Side-chain replacements in a minibinder against a Desulfovibrionaceae regulator

The target is a predicted transcriptional regulator from Desulfovibrionaceae, possibly a single domain of it.

Target sequence: MPSMVSTRFDTATLERLDEAVHALGQTRSGLIKNAVNHYLEYLTWYSAEVQKGLDDVEAGRVFSHEEVADKLKGLGVELD

Starting binder sequence: PSLMEKIMEAIEILRRLLAGEDGPGEEEALKRRFKELMRELRRAVREGRIDMDQVEEMLSPLPPSSALRFVVKELIMERRRRRQ

Predicted complex (target, then binder):
Amino acid sequence: MPSMVSTRFDTATLERLDEAVHALGQTRSGLIKNAVNHYLEYLTWYSAEVQKGLDDVEAGRVFSHEEVADKLKGLGVELD
Amino acid sequence: PSLMEKIMEAIEILRRLLAGEDGPGEEEALKRRFKELMRELRRAVREGRIDMDQVEEMLSPLPPSSALRFVVKELIMERRRRRQ
């Protein structure tokens, strides 16, 4: 069951929000909800990436740019 | 997905490829997606659609994994090559 949340924006931010609402044909609440969900997804990714980076260091999985390029080439992946 | 989301996806895929823990069919799909993502991102960099200074700022607090460093450095190098 959804819950109501309220917050206050300064005038400049509200004007930008309303411009986006008009341009996208969305509701104000819909645009806010989408933006919050997108940011929460980013925070989840960020937390996981920090932990993975720490795990890599502890495991000695630290490779230079050239070493990564060589590993990719060995897998058949060349970007240039 | 947004360009930032594509950068994050590319980093995650590269981490999986470097770990080598996926099965052969899954690995082949990851290689295809990684090449596709890097091509799209490099094009976006050439076209000025990615603010690499902002990307570096958002990612700077992370412990820099080898995958993260590689993807970001490749895009920084792409910006330098195309703007000269």

Nothing here is measured in the laboratory: all structures and all effects on binding are computed.

Design 1. The Glu12→Leu variant is predicted to engage the target less strongly than the running best, here the starting binder. Glu12, in helix 1, forms a salt bridge with target Lys52 while lying near the like-charged Glu49. Leucine instead rests against target Trp45 and Glu49, which apparently does not make up for the lost bridge. Binder Met58 also loses contact with target Tyr42.

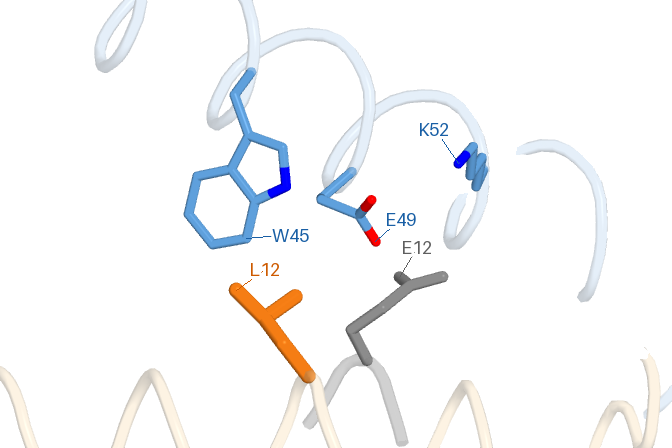
Glu12→Leu beside target Trp45, Glu49 and Lys52, with the old side chain gray, the new one orange and target residues blue. Dashes in these pictures mark polar contacts in a single prediction; a bond that most other predictions lack is treated as absent in the text.

Design 2. Ser66→Ala in the binder strengthens predicted binding and is carried forward. The helix 4 serine hydrogen-bonds to the backbone of target Phe63, whereas alanine only grazes Phe63 and Val68. The gain may come from shifts elsewhere: binder Met58 and Leu68 replace Leu59 and Leu62 against target Trp45, and the Met58 backbone hydrogen bond moves from target Tyr42 to Tyr46.

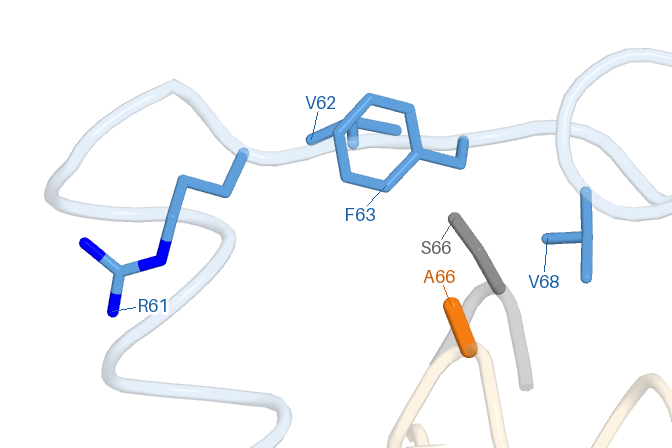
Ser66→Ala with target Arg61, Val62, Phe63 and Val68.

Design 3. If Ser65→Pro is made, predicted binding is comparable to that of the running best, which stands. This loop position exchanges a hydrogen bond to target Glu49 for ring contact with Glu49 and Gly53, seemingly an even trade.

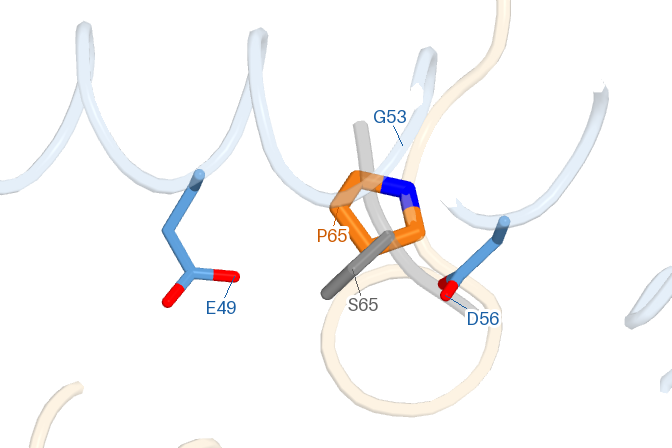
Ser65→Pro with target Glu49, Gly53 and Asp56.

Design 4. With Ile11→Glu, the binder underperforms the running best in the model. Ile11, in helix 1, lies against the ring of target Trp45. Glutamate gives up this nonpolar contact and brings a negative charge near target Glu49, and both changes probably count against it.

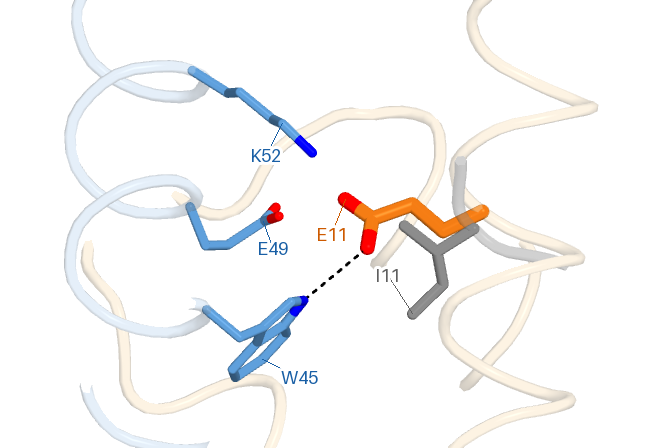
Ile11→Glu with target Trp45, Glu49 and Lys52.

Design 5. Due to Glu12→His, the predicted interaction is severely undermined. Histidine touches target Trp45 but forfeits the salt bridge to Lys52, and binder Met58 loses its hydrogen bond to target Tyr46. As with leucine, contact with the tryptophan seems a poor substitute for the charge pair.

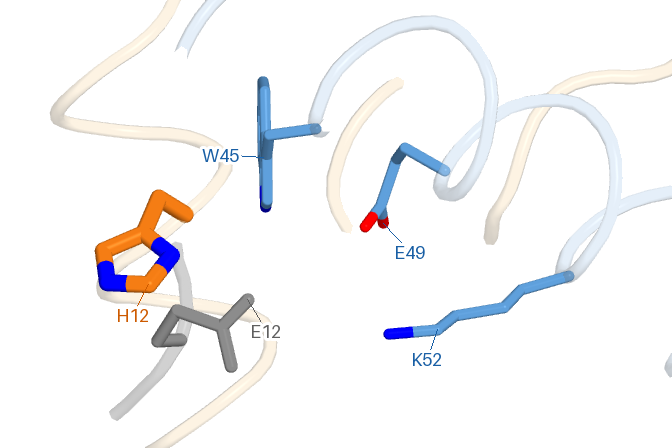
Glu12→His with target Trp45, Glu49 and Lys52.

Design 6. The Arg42→Tyr variant is predicted to engage the target far less strongly than the running best. Arg42, in helix 2, holds the target's C-terminus, contacting Leu79, hydrogen-bonding to its backbone and forming a salt bridge with Asp80. The variant cannot be placed reliably on the target, so the loss of positive charge is a plausible cause only.

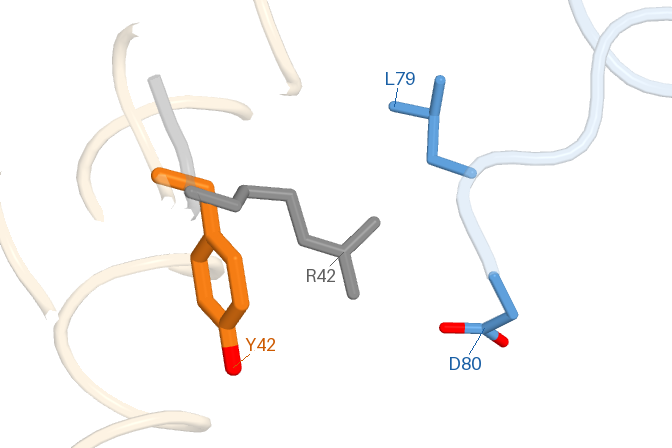
Arg42→Tyr, laid onto the earlier design's pose, with target Leu79 and Asp80.

Design 7. Ile11→Trp/Glu74→Asn in the binder greatly weakens predicted binding. Beforehand, Ile11 meets target Trp45 and Glu74, in helix 4, hydrogen-bonds to target His65. No dependable arrangement of the complex emerges. Tryptophan may be too bulky or asparagine too short, but their effects cannot be separated.

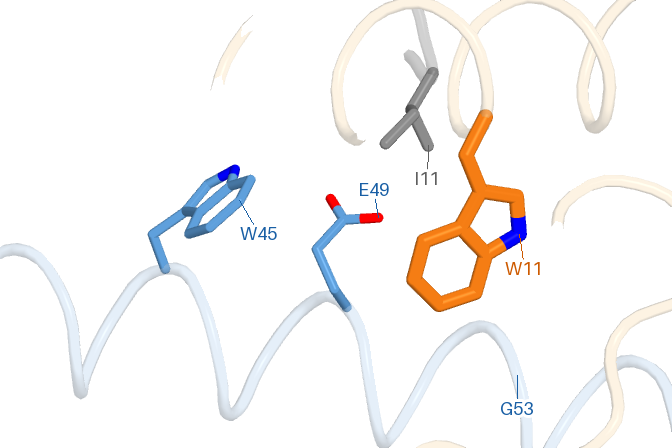
Ile11→Trp with target Trp45, Glu49 and Gly53.

Design 8. If Pro64→Leu is made, predicted binding is better, and this becomes the running best. The loop proline only brushes target Glu49 and Gly53, whereas leucine reaches Tyr46. Covering that aromatic ring with a nonpolar side chain is the likely benefit.

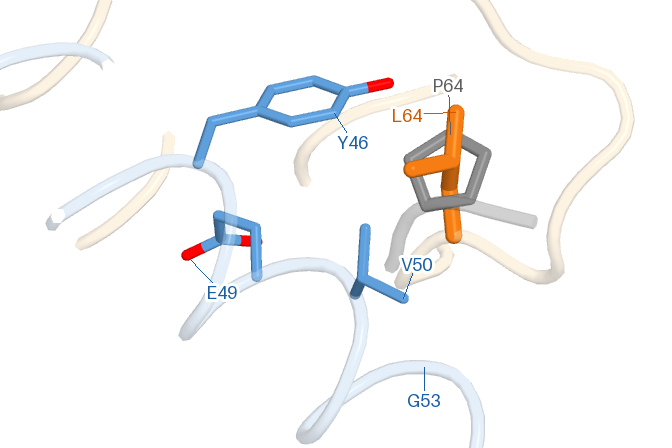
Pro64→Leu with target Tyr46, Glu49, Val50 and Gly53.

Design 9. With Ser65→Pro/Ala66→Ser, the binder outperforms the running best in the model, and both replacements are kept. Pro65 gives up the hydrogen bond to target Glu49 and settles against Glu49, Lys52 and Gly53, while Ser66 regains its bond to the target Phe63 backbone. Binder Glu12 loses both a hydrogen bond to target Trp45 and its closeness to Glu49. Earlier, Pro65 alone was neutral and alanine beat serine at 66, so the gain may depend on the pairing or on the neighboring Leu64.

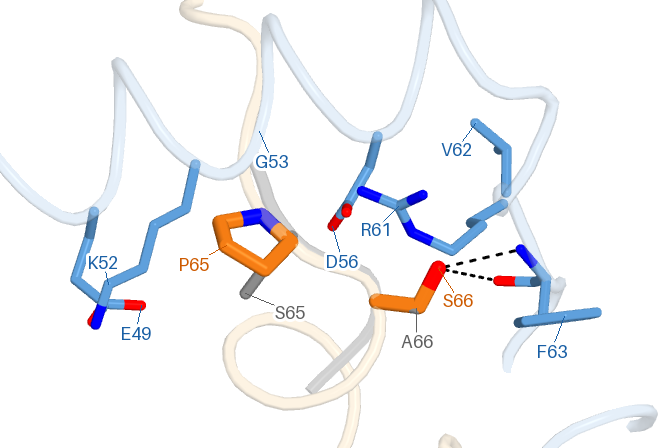
Ser65→Pro/Ala66→Ser with target Glu49, Lys52, Gly53 and Phe63 among the surrounding residues.

Design 10. Due to Met8→Arg, the predicted interaction is badly undermined. Met8, in helix 1, sits against target Trp45, and the arginine variant has no trustworthy bound structure. A charged group may be ill suited to this nonpolar contact.

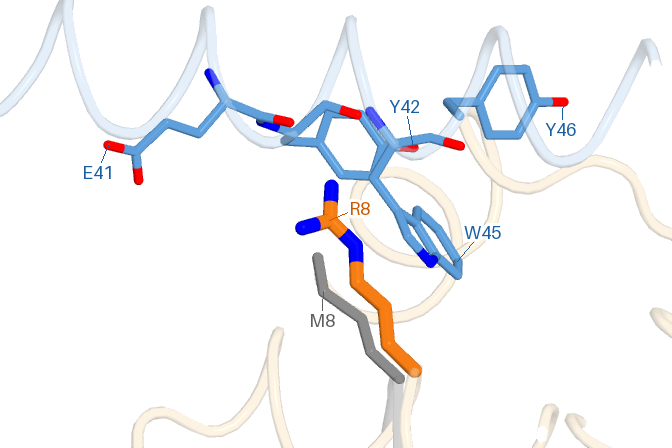
Met8→Arg, laid onto the earlier design's pose, with target Glu41, Tyr42, Trp45 and Tyr46.

Design 11. The Ala19→Glu variant is predicted to engage the target about as strongly as the running best and is not retained. Neither side chain makes lasting contact with the target from this helix 1 position, which probably explains the tolerance.

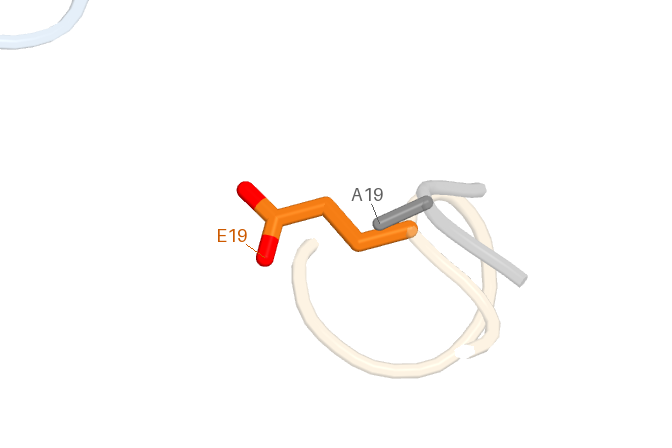
Ala19→Glu, with no target residue close enough to be drawn.

Design 12. Leu62→Asp in the binder leaves predicted binding much as it is, and leucine stays. Both side chains touch target Val50 from the loop. By this stage, the position seems not to need a nonpolar residue.

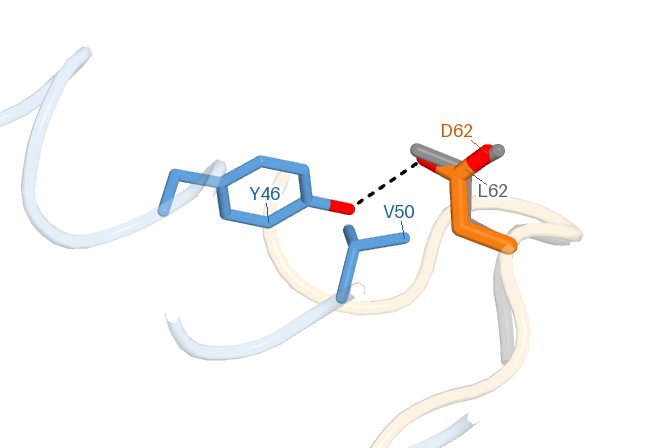
Leu62→Asp with target Tyr46 and Val50.

Design 13. If Leu14→Tyr/Leu68→Tyr is made, predicted binding is far poorer. Leu14, in helix 1, nestles against target Val68 and Leu72, and Leu68, in helix 4, against target Trp45 and Glu49. The model finds no convincing binding mode for the variant. Larger rings could crowd either site, and neither can be singled out.

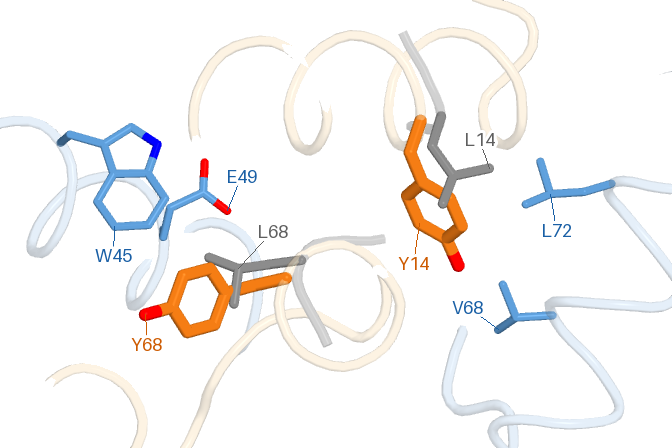
Leu14→Tyr/Leu68→Tyr with target Trp45, Glu49, Val68 and Leu72.

Design 14. With Arg42→Glu, the binder falls far short of the running best in the model. Arg42 now lies against target Asp80 and hydrogen-bonds to its backbone. The variant's placement is uncertain, but glutamate cannot donate that bond and could repel the aspartate. Together with the tyrosine result, this suggests that the acidic C-terminus prefers a long, basic donor.

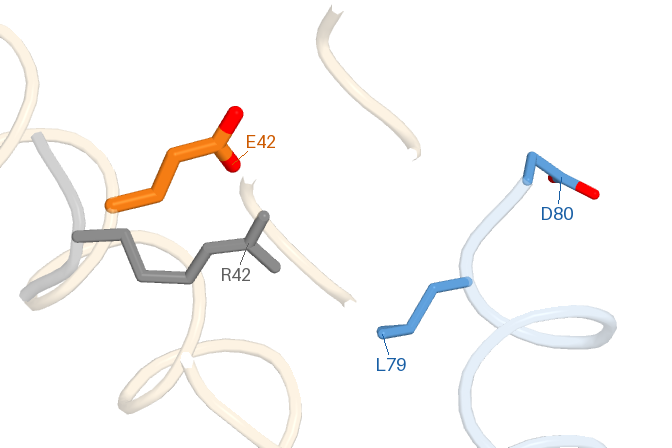
Arg42→Glu with target Leu79 and Asp80.

Design 15. Due to Leu64→Trp, the predicted interaction is heavily undermined. Leucine covers target Tyr46, but tryptophan keeps no consistent target contact. Binder Leu62 moves onto Tyr46, Met58 loses its hydrogen bond there, and Glu12 again approaches target Glu49. The site appears to suit a medium-sized aliphatic group better than proline or a large ring.

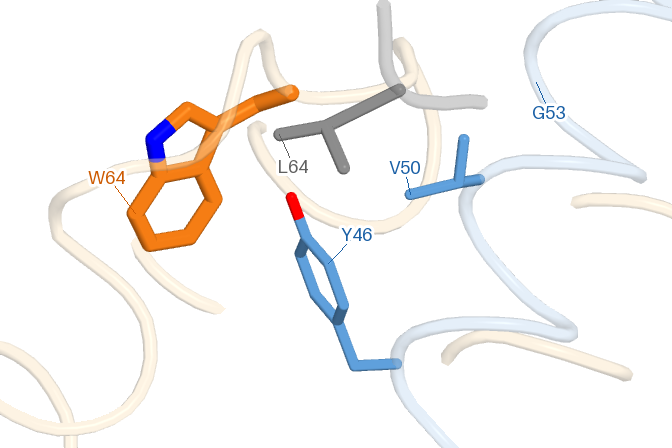
Leu64→Trp with target Tyr46, Val50 and Gly53.

Design 16. The Leu17→Tyr/Ser66→Gly variant is predicted to engage the target far less strongly than the running best. Leu17, in helix 1, only skims target Leu72 and Leu75, while Ser66 hydrogen-bonds to the target Phe63 backbone. The variant gives no reliable complex. Tyrosine may crowd the interface or glycine may loosen helix 4, and the pair leaves this unresolved.

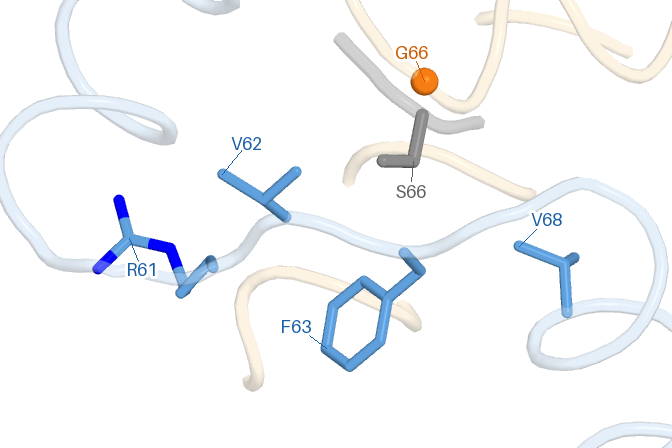
Ser66→Gly with target Arg61, Val62, Phe63 and Val68.

Design 17. Lys31→Met in the binder leaves predicted binding essentially unchanged and is not adopted. Methionine loses the lysine's hydrogen bond to the target Leu75 backbone but keeps its contact with Leu75 and Val77. The nonpolar length of this helix 2 side chain seems to matter more than its charge.

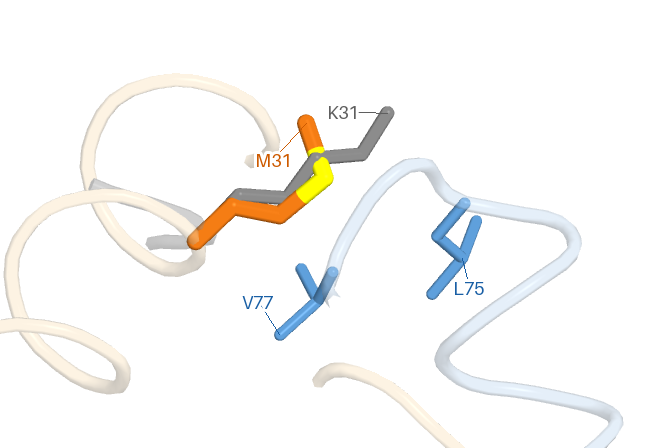
Lys31→Met with target Leu75 and Val77.

Design 18. If Ile11→Phe is made, predicted binding is much poorer. Phenylalanine still meets target Trp45 and also reaches Glu49. Although some contacts appear elsewhere, binder Arg15 no longer rests on target Lys52, and binder Lys73 leaves target His65. The larger ring may shift the way the binder sits, so position 11 seems to need the right size as well as nonpolar character.

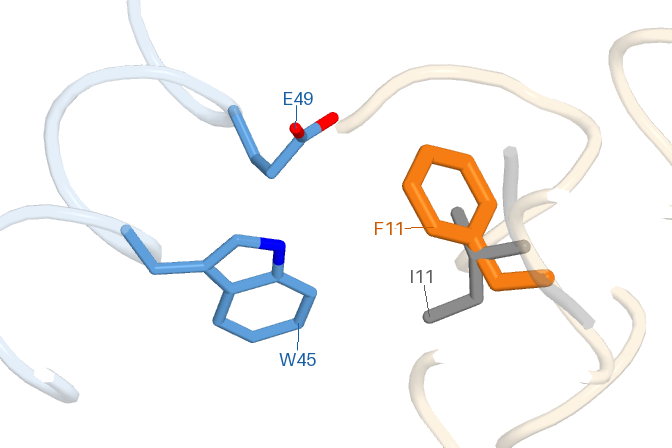
Ile11→Phe with target Trp45 and Glu49.

Design 19. With Leu68→Ile, the binder greatly underperforms the running best in the model. Isoleucine keeps the contact with target Trp45 but loses that with Glu49, and binder Glu12 returns close to Glu49 while hydrogen-bonding to Trp45. Branching nearer the backbone may fit less well, though these modest changes do not fully explain so large a drop.

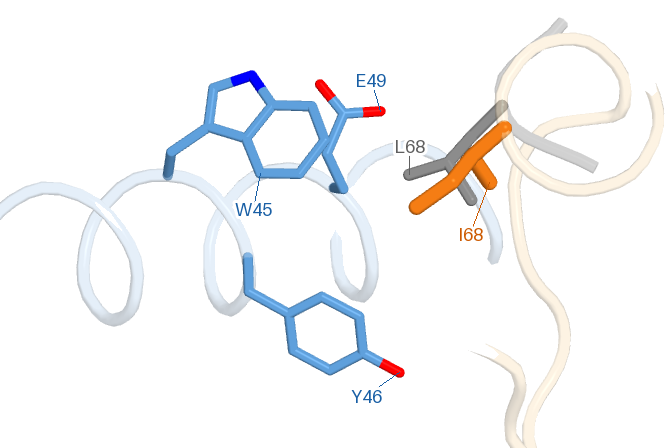
Leu68→Ile with target Trp45, Tyr46 and Glu49.

The best binder overall is design 9, which is predicted to bind far better than the starting binder, with a confidently modelled interface. It differs from the start by Pro64→Leu/Ser65→Pro, position 66 having returned to serine.

Final binder sequence: PSLMEKIMEAIEILRRLLAGEDGPGEEEALKRRFKELMRELRRAVREGRIDMDQVEEMLSPLPLPSALRFVVKELIMERRRRRQ

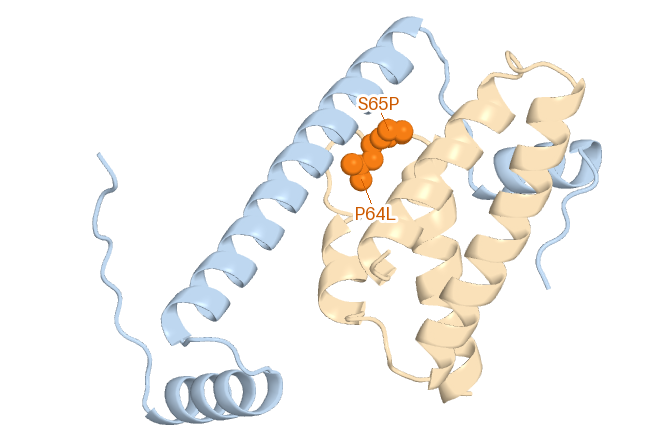
The whole final complex, with the target pale blue, the binder pale orange and the side chains that differ from the start as orange spheres.

The predictions favor closely fitted, aliphatic side chains around the target's aromatic residues: binder Met8, Ile11 and Leu68 at Trp45, and Leu64 at Tyr46. Binder Pro65 lies beside target Gly53, paired with Ser66 bonded to the target Phe63 backbone. A second nonpolar surface, target Val68, Leu72 and Leu79, is covered by binder Leu14, Leu18, Phe34, Met38 and Phe70, although none of these is tested singly.

Among polar positions, the predictions favor Arg42 at the target's acidic C-terminus, and glutamate over leucine or histidine at 12, even though its salt bridge is absent from the final model. That model also pairs binder Arg15 with target Glu49 and binder Glu74 with target His65. Binder positions 19, 31 and 62 tolerate the replacements tried. The changes to avoid, by these predictions, are charged residues at 8 or 11, large rings at 11 or 64, isoleucine at 68, and loss of the arginine at 42.